# An antibody against a helical face of an Undibacter protein

A tyrosine stood at the centre of this site, on a long helix, offering its ring to one antibody loop and its hydroxyl to another. It belonged to our target, a sequence annotated as aryl-sulfate sulfotransferase from Undibacter mobilis, possibly just one domain of the protein.

Target: MNSAITKRSVLINGHKTSISLEDMFWHALKDIAAVQRVSATALLVQINQTRGATNLSSAVRQFVMAYYINLVSDLRKSLTPGARAA

Starting antibody Fv: VH: QVQLLESGGKLVKPGGSLRLSCAASGFYFFVFYMIWIRQAPGKGLEWISYINNAGSNKIYADSLMGRFTISRDNAKNSLYLQMNSLRTEDTAVYYCARPGHGLTDNGSRYETLGHWGQGTLVTVSS VL: DIVMTQSPLSLPVTPGEPASISCRSSQSLLDSYGYNALEWYLQKPGQSPQLLIYLASYRLSGVPDRFSGSGSGTDFTLKISRVEAEDAGVYYCMQNLQLPLTFGGGTKVEIK

Co-folded model of the target and the binder:
């Protein structure tokens, strides 16, 4: 698995933008988009709209990390004995 | 721990307006799409609205006839439903919901509708 | 819109006996990956709905193994092998294939 940053050209709101991401984040972004039933481009547009002053690559890494932290938290609750009343 | 807490439900007269809130805590709110669902007294469940994680794509049940607006404020971890021109048939408990996670036998992931708030009661009556 | 039809509307059950609930969709719920996008919920009195089964047959962690889901395409069944007092409430199926999300009309399970 290559950890090097790969530069990619993507289309956001009709403008070509460069994004520099390690393959693990690019693949995670595509995986999250598939589970959320949107295109990777649509998910990038959503992340770009909420990033504020953060550069797009950093915003994508934060999104990916936050998503998987939530996933782990949800799965832990499912495994905790007696955590659910119904 | 994941919590969704709806508020703002009360008695209003027909033709009135009301804004519901859903406060999210215990998770990173900004990564999830959100949904409103309602349940009239003694009746079944009805999906009414969807908003994507950014707040840029909003979808409504046709039964709402353009009277409701979904919105979110990711900085405040909050989801909203603005209800206008209220009718008696809008009387219901209103729930907010976010996706939960499920796994298949081969480890594939699926997003469920697994996390619901407690609901807030809206009563529209003369 | 995908119409979801549940039967029966009311299901009185003696404790320890099996229960079976049917859900039919107006079109196939198979997604592009071959999974049936059908979920089962239980709403106990005074509570919000809680997920039991997703993808027609996958039990959420923590849900007792007396609950099982089956079916494919348009016909689905939730079974409770031995009903307990805590299983009372209203059961809903929901399709999660497309918006609008749509629910069955509900099945009220009462313990007799």
């Amino acid at each position: 698995m290559n950890s090097a940053i790969t530069k990619r050209s993507v289309l956001i709101n009709g403008h070509k933008t460069s994004i520099s991401l390690e393959d693990m984040f690019w693949h995670a972004l595509k995986d999250i988009a598939a589970v959320q039933r949107v295109s990777a481009t649509a998910l990038l547009v959503q992340i770009n709209q909420t990033r504020g002053a953060t550069n797009l690559s950093s915003a994508v890494r934060q999104f990916v990390m936050a998503y998987y932290i939530n996933l782990v938290s949800d799965l832990r609750k499912s495994l905790t004995p007696g955590a659910r009343a119904a | 721990q994941v919590q969704l807490l709806e508020s703002g439900g009360k008695l209003v007269k027909p033709g009135g307006s009301l804004r519901l809130s859903c406060a999210a805590s215990g998770f990173y709110f900004f990564v999830f799409y959100m949904i409103w669902i309602r349940q009239a007294p003694g009746k079944g469940l009805e999906w009414i609205s969807y908003i994507n994680n950014a707040g840029s794509n909003k979808i409504y049940a046709d039964s709402l006839m353009g009277r409701f607006t979904i919105s979110r404020d990711n900085a405040k971890n909050s989801l909203y439903l603005q209800m206008n021109s209220l009718r008696t048939e809008d009387t219901a408990v209103y729930y907010c919901a976010r996706p939960g996670h499920g796994l298949t036998d081969n480890g594939s992931r699926y997003e469920t509708l697994g996390h619901w708030g407690q609901g807030t009661l809206v009563t529209v009556s003369s | 819109d995908i119409v979801m039809t549940q039967s029966p509307l009311s299901l009185p059950v003696t404790p320890g006996e099996p229960a079976s609930i049917s859900c039919r969709s107006s079109q196939s719920l198979l997604d592009s990956y071959g999974y049936n996008a059908l979920e089962w919920y239980l709403q106990k009195p005074g509570q919000s709905p809680q997920l039991l089964i997703y993808l027609a047959s996958y039990r959420l962690s923590g849900v007792p193994d007396r609950f099982s889901g089956s079916g494919s395409g348009t016909d689905f069944t939730l079974k409770i092998s031995r009903v307990e007092a805590e299983d009372a409430g209203v059961y809903y199926c929901m399709q999660n294939l497309q918006l609008p999300l749509t629910f069955g009309g509900g099945t009220k399970v009462e313990i007799k």

Every structure, and every verdict on binding, came from computation rather than measurement. Numbering is sequential along each chain; antibody residues carry VH or VL, and unprefixed residues are the target's.

That tyrosine was Tyr67. CDR-H1 lay against it and its neighbours Phe63, Ala66 and Asn70, while CDR-H3 spanned Val35, Tyr67, Leu71 and Asp74. CDR-H2 met Gln46 and Gln49, and CDR-L3 reached Arg37. At each step, a script changed the best design so far, the incumbent, and the variant was compared with it.

## Around Asn70 and Leu71

We began with VH Phe32 to Ser, which made the binder stickier in prediction. The ring had rested on Asn70, whereas serine made no steady contact. VH Leu103 now met Leu75 and VH His115 hydrogen-bonded to Asp74, although VH Val31 lost its backbone bond to Gln36. Removing bulk perhaps let CDR-H3 settle, and the serine was kept.

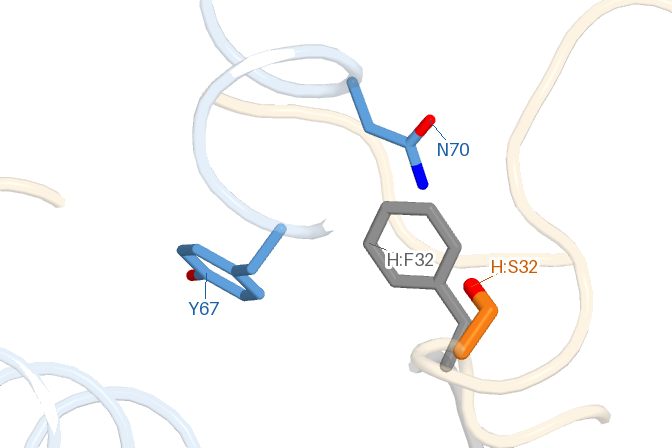
VH Phe32 to Ser near Tyr67 and Asn70, with the old side chain gray, the new one orange and target residues blue. Throughout, dashed lines are the polar contacts of just the one model drawn; the text follows the consensus of the predictions, so the two can differ.

The VH Arg109 to Val variant outperformed the incumbent in predicted binding. Valine gave up a salt bridge to the target's Asp31 and a hydrogen bond to Tyr67, but still touched Val35 and Leu71. That greasy patch probably suited a compact hydrocarbon better than a long, charged chain. Valine was carried forward too.

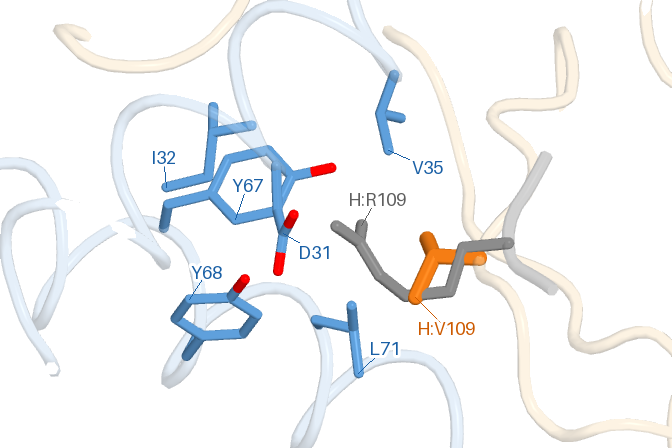
VH Arg109 to Val, with the target's Asp31, Val35, Tyr67 and Leu71.

## Along the long helix, from Gln62 to Ser78

The binder with VH Phe30 to Trp, VH Pro99 to Leu and VL Ser61 to Thr was predicted to fall far below the incumbent. Tryptophan added Gln62 to the old contacts with Phe63 and Ala66. Threonine engaged Lys77 and Ser78, where serine had only grazed the surface, and leucine lost proline's faint touch on Asp74. These contacts did not explain the drop, and no single change could be blamed.

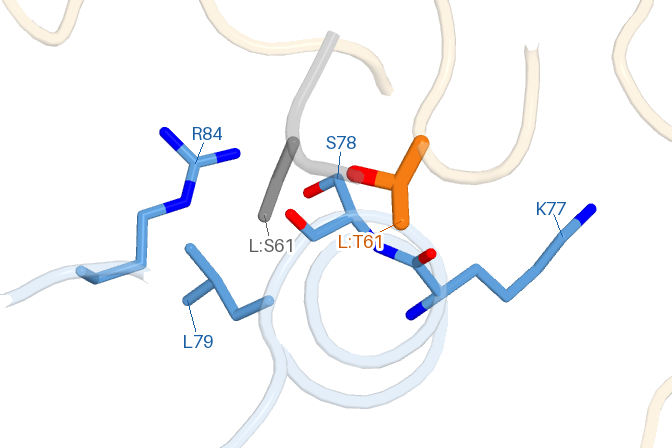
VL Ser61 to Thr, with Lys77, Ser78, Leu79 and Arg84.

VH Tyr28 to Asp left the modelled binder less sticky. The backbone bond to Asn70 survived, as did contact with Ala66, but packing against Ile69 and Asn70 disappeared. A short carboxylate presumably could not cover the helix as the ring had.

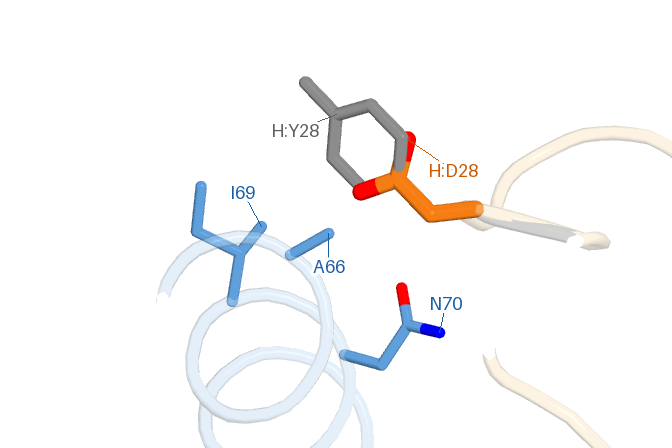
VH Tyr28 to Asp, with Ala66, Ile69 and Asn70.

Predicted binding of the VH Arg98 to His variant roughly paralleled the incumbent's. The salt bridge to Asp74 vanished, along with VH His115's packing there, while VH His101 gained a backbone bond to Asp74 and contact with Asn70. That may have compensated. A tie displaced nothing, so arginine stayed.

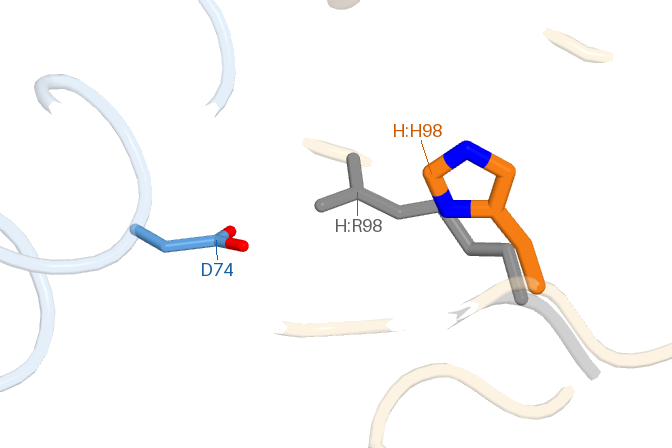
VH Arg98 to His, with Asp74.

With VH Phe30 to Asn, the binder was expected to underperform badly. Phenylalanine had lain against Phe63 and Ala66; asparagine held neither. Hydrogen bonds to Gln46, Tyr67 and Arg37 also went elsewhere, suggesting that this hydrophobic contact steadied the whole interface.

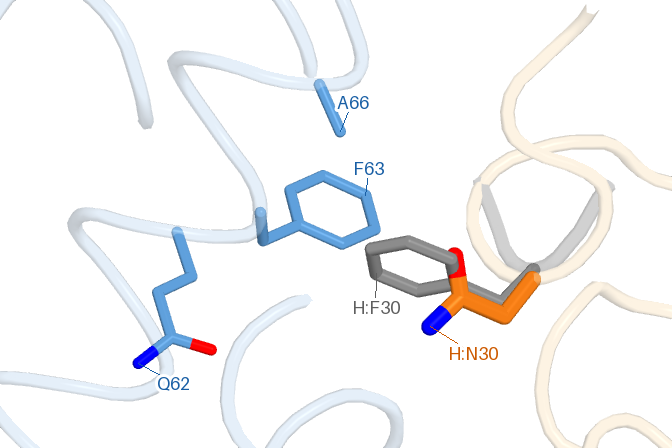
VH Phe30 to Asn, with Gln62, Phe63 and Ala66.

## Between Val35 and Tyr67, and the loops nearby

Together, VH Val31 to Ile, VH Asn52 to Ser and VH His101 to Tyr made the binder far less sticky in prediction. Valine had sat against Phe63, Ala66 and Tyr67, asparagine had brushed Gln46, and histidine had bonded to Tyr67 and Asp74. The variant could not be placed reliably on the target. Crowding around Tyr67 was plausible, but we had no trustworthy contacts to confirm it.

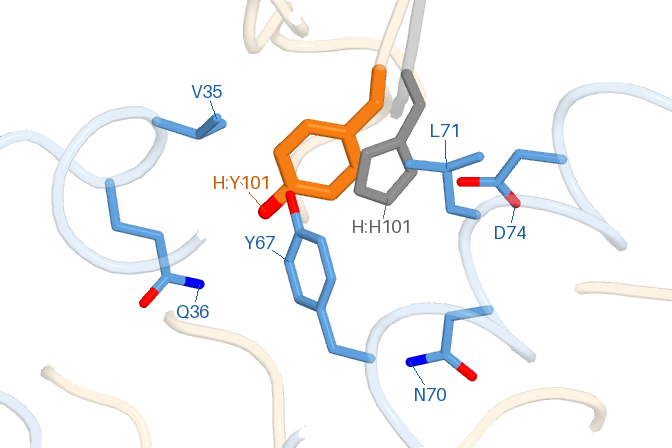
VH His101 to Tyr, laid onto the earlier design's pose, with Tyr67, Asn70, Leu71 and Asp74.

The variant combining VH Asn53 to Ser, VH Val109 to Phe and VH Glu111 to Gln trailed far behind in computed binding. Serine kept the bond to Gln46 but lost packing there and on Phe63. Phenylalanine traded Val35 for Leu75 while retaining Leu71, and glutamine lost glutamate's bond to Tyr67, only skimming Val35 and Gln36. The antibody shifted, perhaps because its hold around Val35 had loosened, though the changes could not be separated.

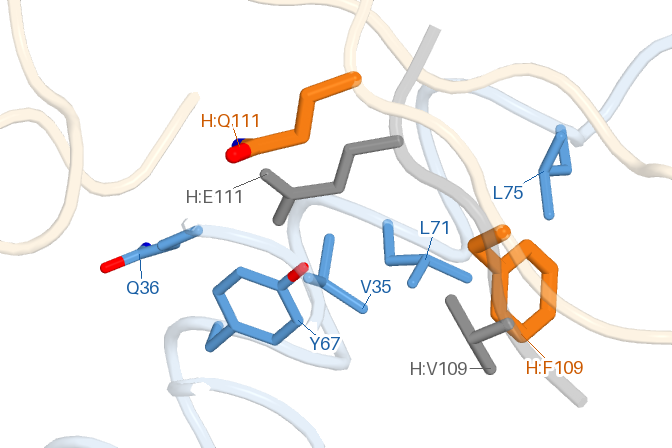
VH Val109 to Phe and VH Glu111 to Gln, with Val35, Gln36, Tyr67, Leu71 and Leu75.

The binder with VH Tyr33 to His, VH Asp105 to Pro and VL Asp31 to Asn was predicted to outbind the incumbent. None of these positions touched the target steadily, before or after, although VL Asn96 gained a hydrogen bond to Arg37. Proline stiffens loops, and both aspartate changes removed negative charge, so the benefit may have been indirect. All three were carried forward, with the credit undivided.

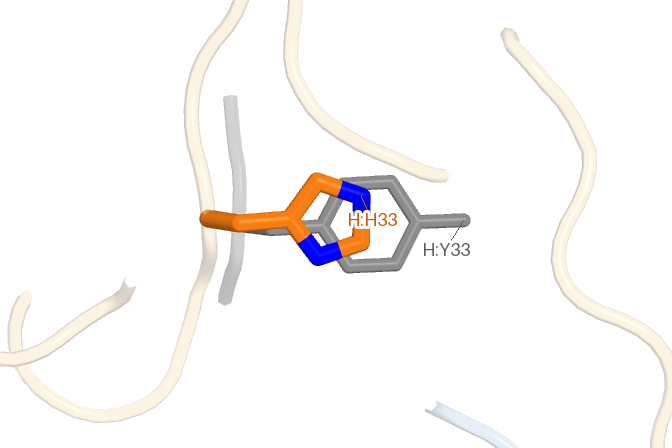
VH Tyr33 to His, with no target residue close enough to be drawn.

VH Glu111 to Phe sharply reduced predicted stickiness. The ring still touched Val35 but could not hydrogen-bond to Tyr67, and VH Val31 and VH Asn53 lost their bonds to Gln36 and Gln46. The tyrosine hydroxyl seemed to need a polar partner here.

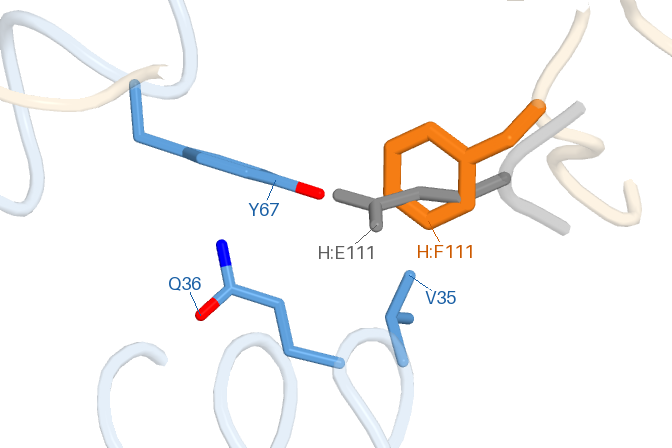
VH Glu111 to Phe, with Val35, Gln36 and Tyr67.

The VH His101 to Phe variant ran about level with the incumbent in modelled binding and was not adopted. Histidine's bonds to Tyr67 and Asp74 went, as did contacts elsewhere with Gln36 and Ser78, but the new ring added packing on Tyr67 and Asn70 to that on Leu71 and Asp74. Here, broader packing apparently offset lost hydrogen bonds.

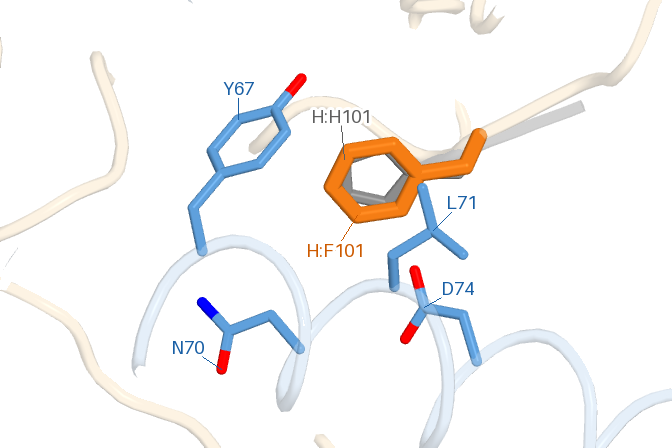
VH His101 to Phe, with Tyr67, Asn70, Leu71 and Asp74.

The binder with VH Glu111 to Asp was predicted to underperform the incumbent. Charge and the Val35 contact were preserved, yet both this residue and VH His101 lost their bonds to Tyr67. Aspartate is one methylene shorter, so reach probably mattered as well as polarity.

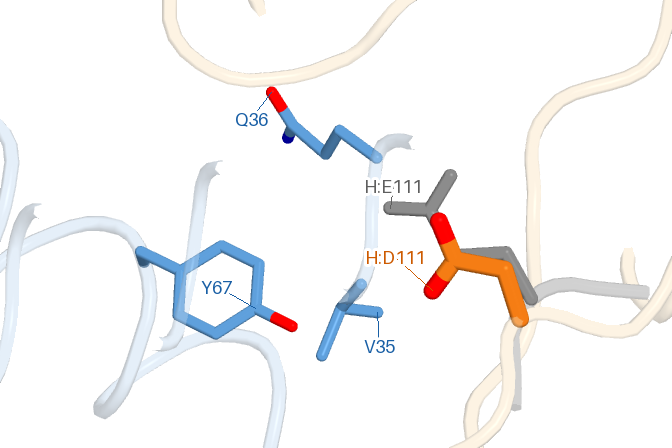
VH Glu111 to Asp, with Val35, Gln36 and Tyr67.

## Arg37 and the flanks of the long helix

VL Asn96 to Gln left the modelled binder about as sticky as before, so asparagine stayed. The backbone bond to Arg37 persisted, while the side-chain bond was lost, along with contacts elsewhere to Gln36 and Leu75. The side-chain bond apparently contributed little.

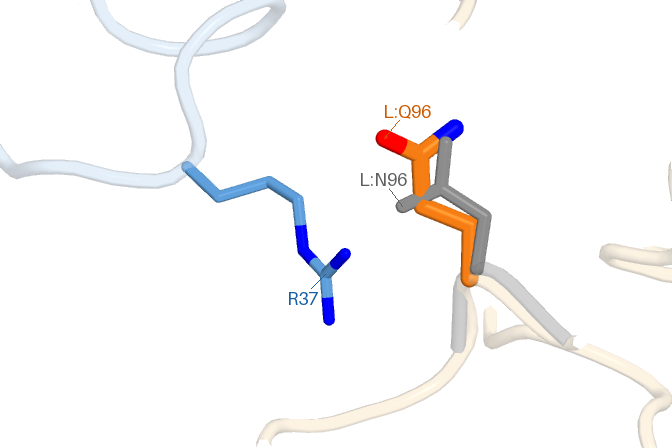
VL Asn96 to Gln, with Arg37.

The VH Phe27 to Asn variant also paralleled the incumbent in predicted binding and was set aside. Asparagine packed against Asn70, which the ring had scarcely reached, and VH His101 met it too. VH Arg98 and VH His115 lost contacts with Asp74, again suggesting that the salt bridge was dispensable.

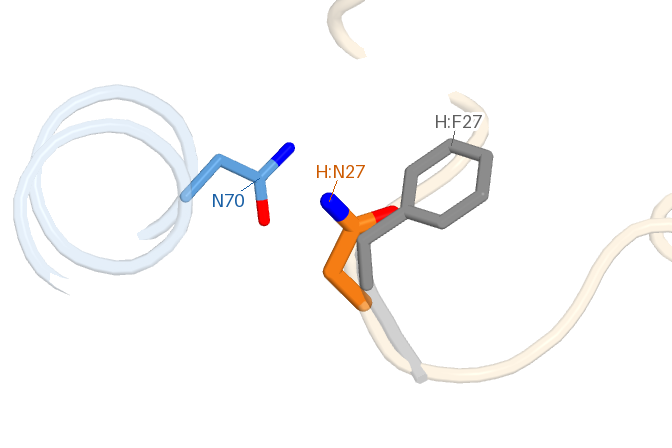
VH Phe27 to Asn, with Asn70.

The binder with VH Gly100 to Met, VH Glu111 to Tyr and VL Asn96 to Ser was computed to lag far behind. Methionine leaned on Asp74, which glycine had hardly touched, but tyrosine lost Val35 and Tyr67, and serine let go of Arg37. Bonds to Gln36 and Gln46 also went. This echoed the earlier glutamate replacements without isolating a cause.

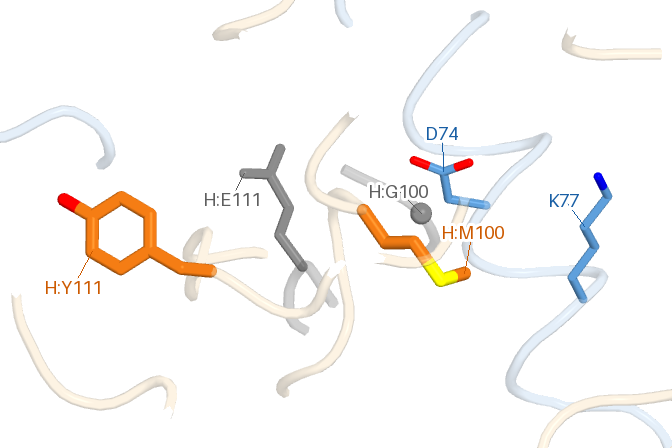
VH Glu111 to Tyr and VH Gly100 to Met, with Asp74 and Lys77 and the old binder laid onto the new pose.

## The Phe63 and Ala66 patch

Changing VH Phe30, VH Val31 and VH Gly100 all to Asp made the binder far less sticky in prediction. No dependable pose emerged. The first two had covered Phe63 and Ala66, and the glycine had sat beside Asp74, so charge against a nonpolar patch and repulsion between acids were both possible reasons.

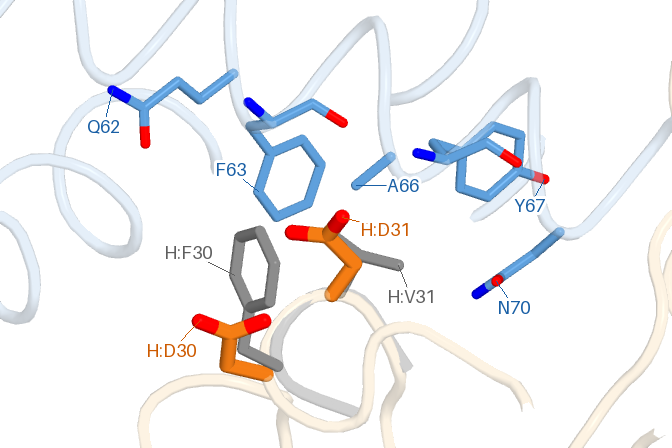
VH Val31 to Asp and VH Phe30 to Asp, laid onto the earlier design's pose, with Phe63, Ala66 and Tyr67.

The VH Val31 to Arg variant fell far short of the incumbent in predicted binding. Valine had nestled against Phe63, Ala66 and Tyr67, its backbone bonded to Gln36; with arginine, the complex could not be modelled confidently. The spot was probably too snug and nonpolar for a long, charged side chain.

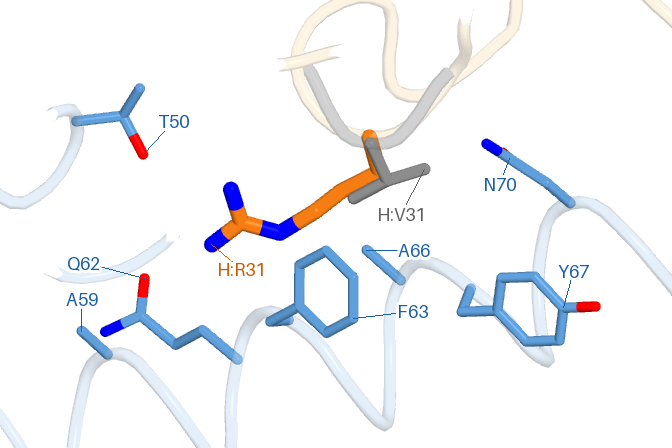
VH Val31 to Arg, with Phe63, Ala66, Tyr67 and Asn70.

## The whole interface

The best design carried VH Phe32 to Ser, VH Tyr33 to His, VH Asp105 to Pro, VH Arg109 to Val and VL Asp31 to Asn. It was predicted to bind far better than the start, with a confidently modelled interface.

Final antibody Fv: VH: QVQLLESGGKLVKPGGSLRLSCAASGFYFFVSHMIWIRQAPGKGLEWISYINNAGSNKIYADSLMGRFTISRDNAKNSLYLQMNSLRTEDTAVYYCARPGHGLTPNGSVYETLGHWGQGTLVTVSS VL: DIVMTQSPLSLPVTPGEPASISCRSSQSLLNSYGYNALEWYLQKPGQSPQLLIYLASYRLSGVPDRFSGSGSGTDFTLKISRVEAEDAGVYYCMQNLQLPLTFGGGTKVEIK

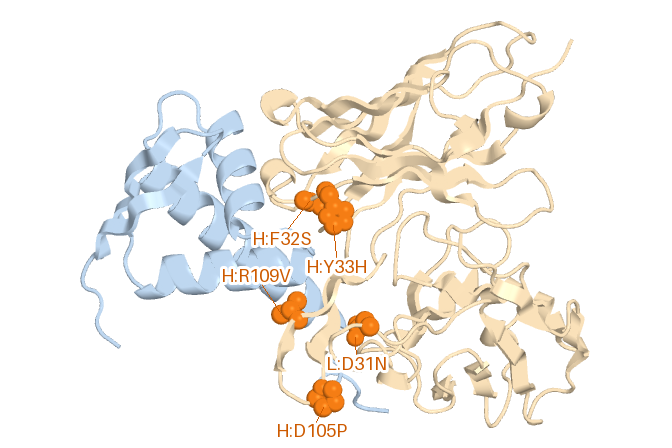
The final complex, with the target pale blue, the binder pale orange and side chains that differ from the start as orange spheres.

So what did this target want? The predictions favored hydrophobic cover along its long helix: tyrosine at VH 28 over Ala66, Ile69 and Asn70, phenylalanine at VH 30 against Phe63, and a compact valine at VH 31 beside Tyr67. They favored valine over arginine at VH 109, facing Val35 and Leu71, and serine over phenylalanine at VH 32. At VH 111 they favored glutamate, long enough to hydrogen-bond to Tyr67.

There was more latitude at VH 101, where histidine and phenylalanine fared alike, and in the salt bridge from VH 98 to Asp74. Hydrogen bonds from CDR-H2 to Gln46 and Gln49, and from the CDR-L3 backbone to Arg37, completed the interface, though none was tested alone. What the predictions disfavored was charged or small polar side chains over Phe63 and Ala66, and any tested replacement for the glutamate reaching Tyr67.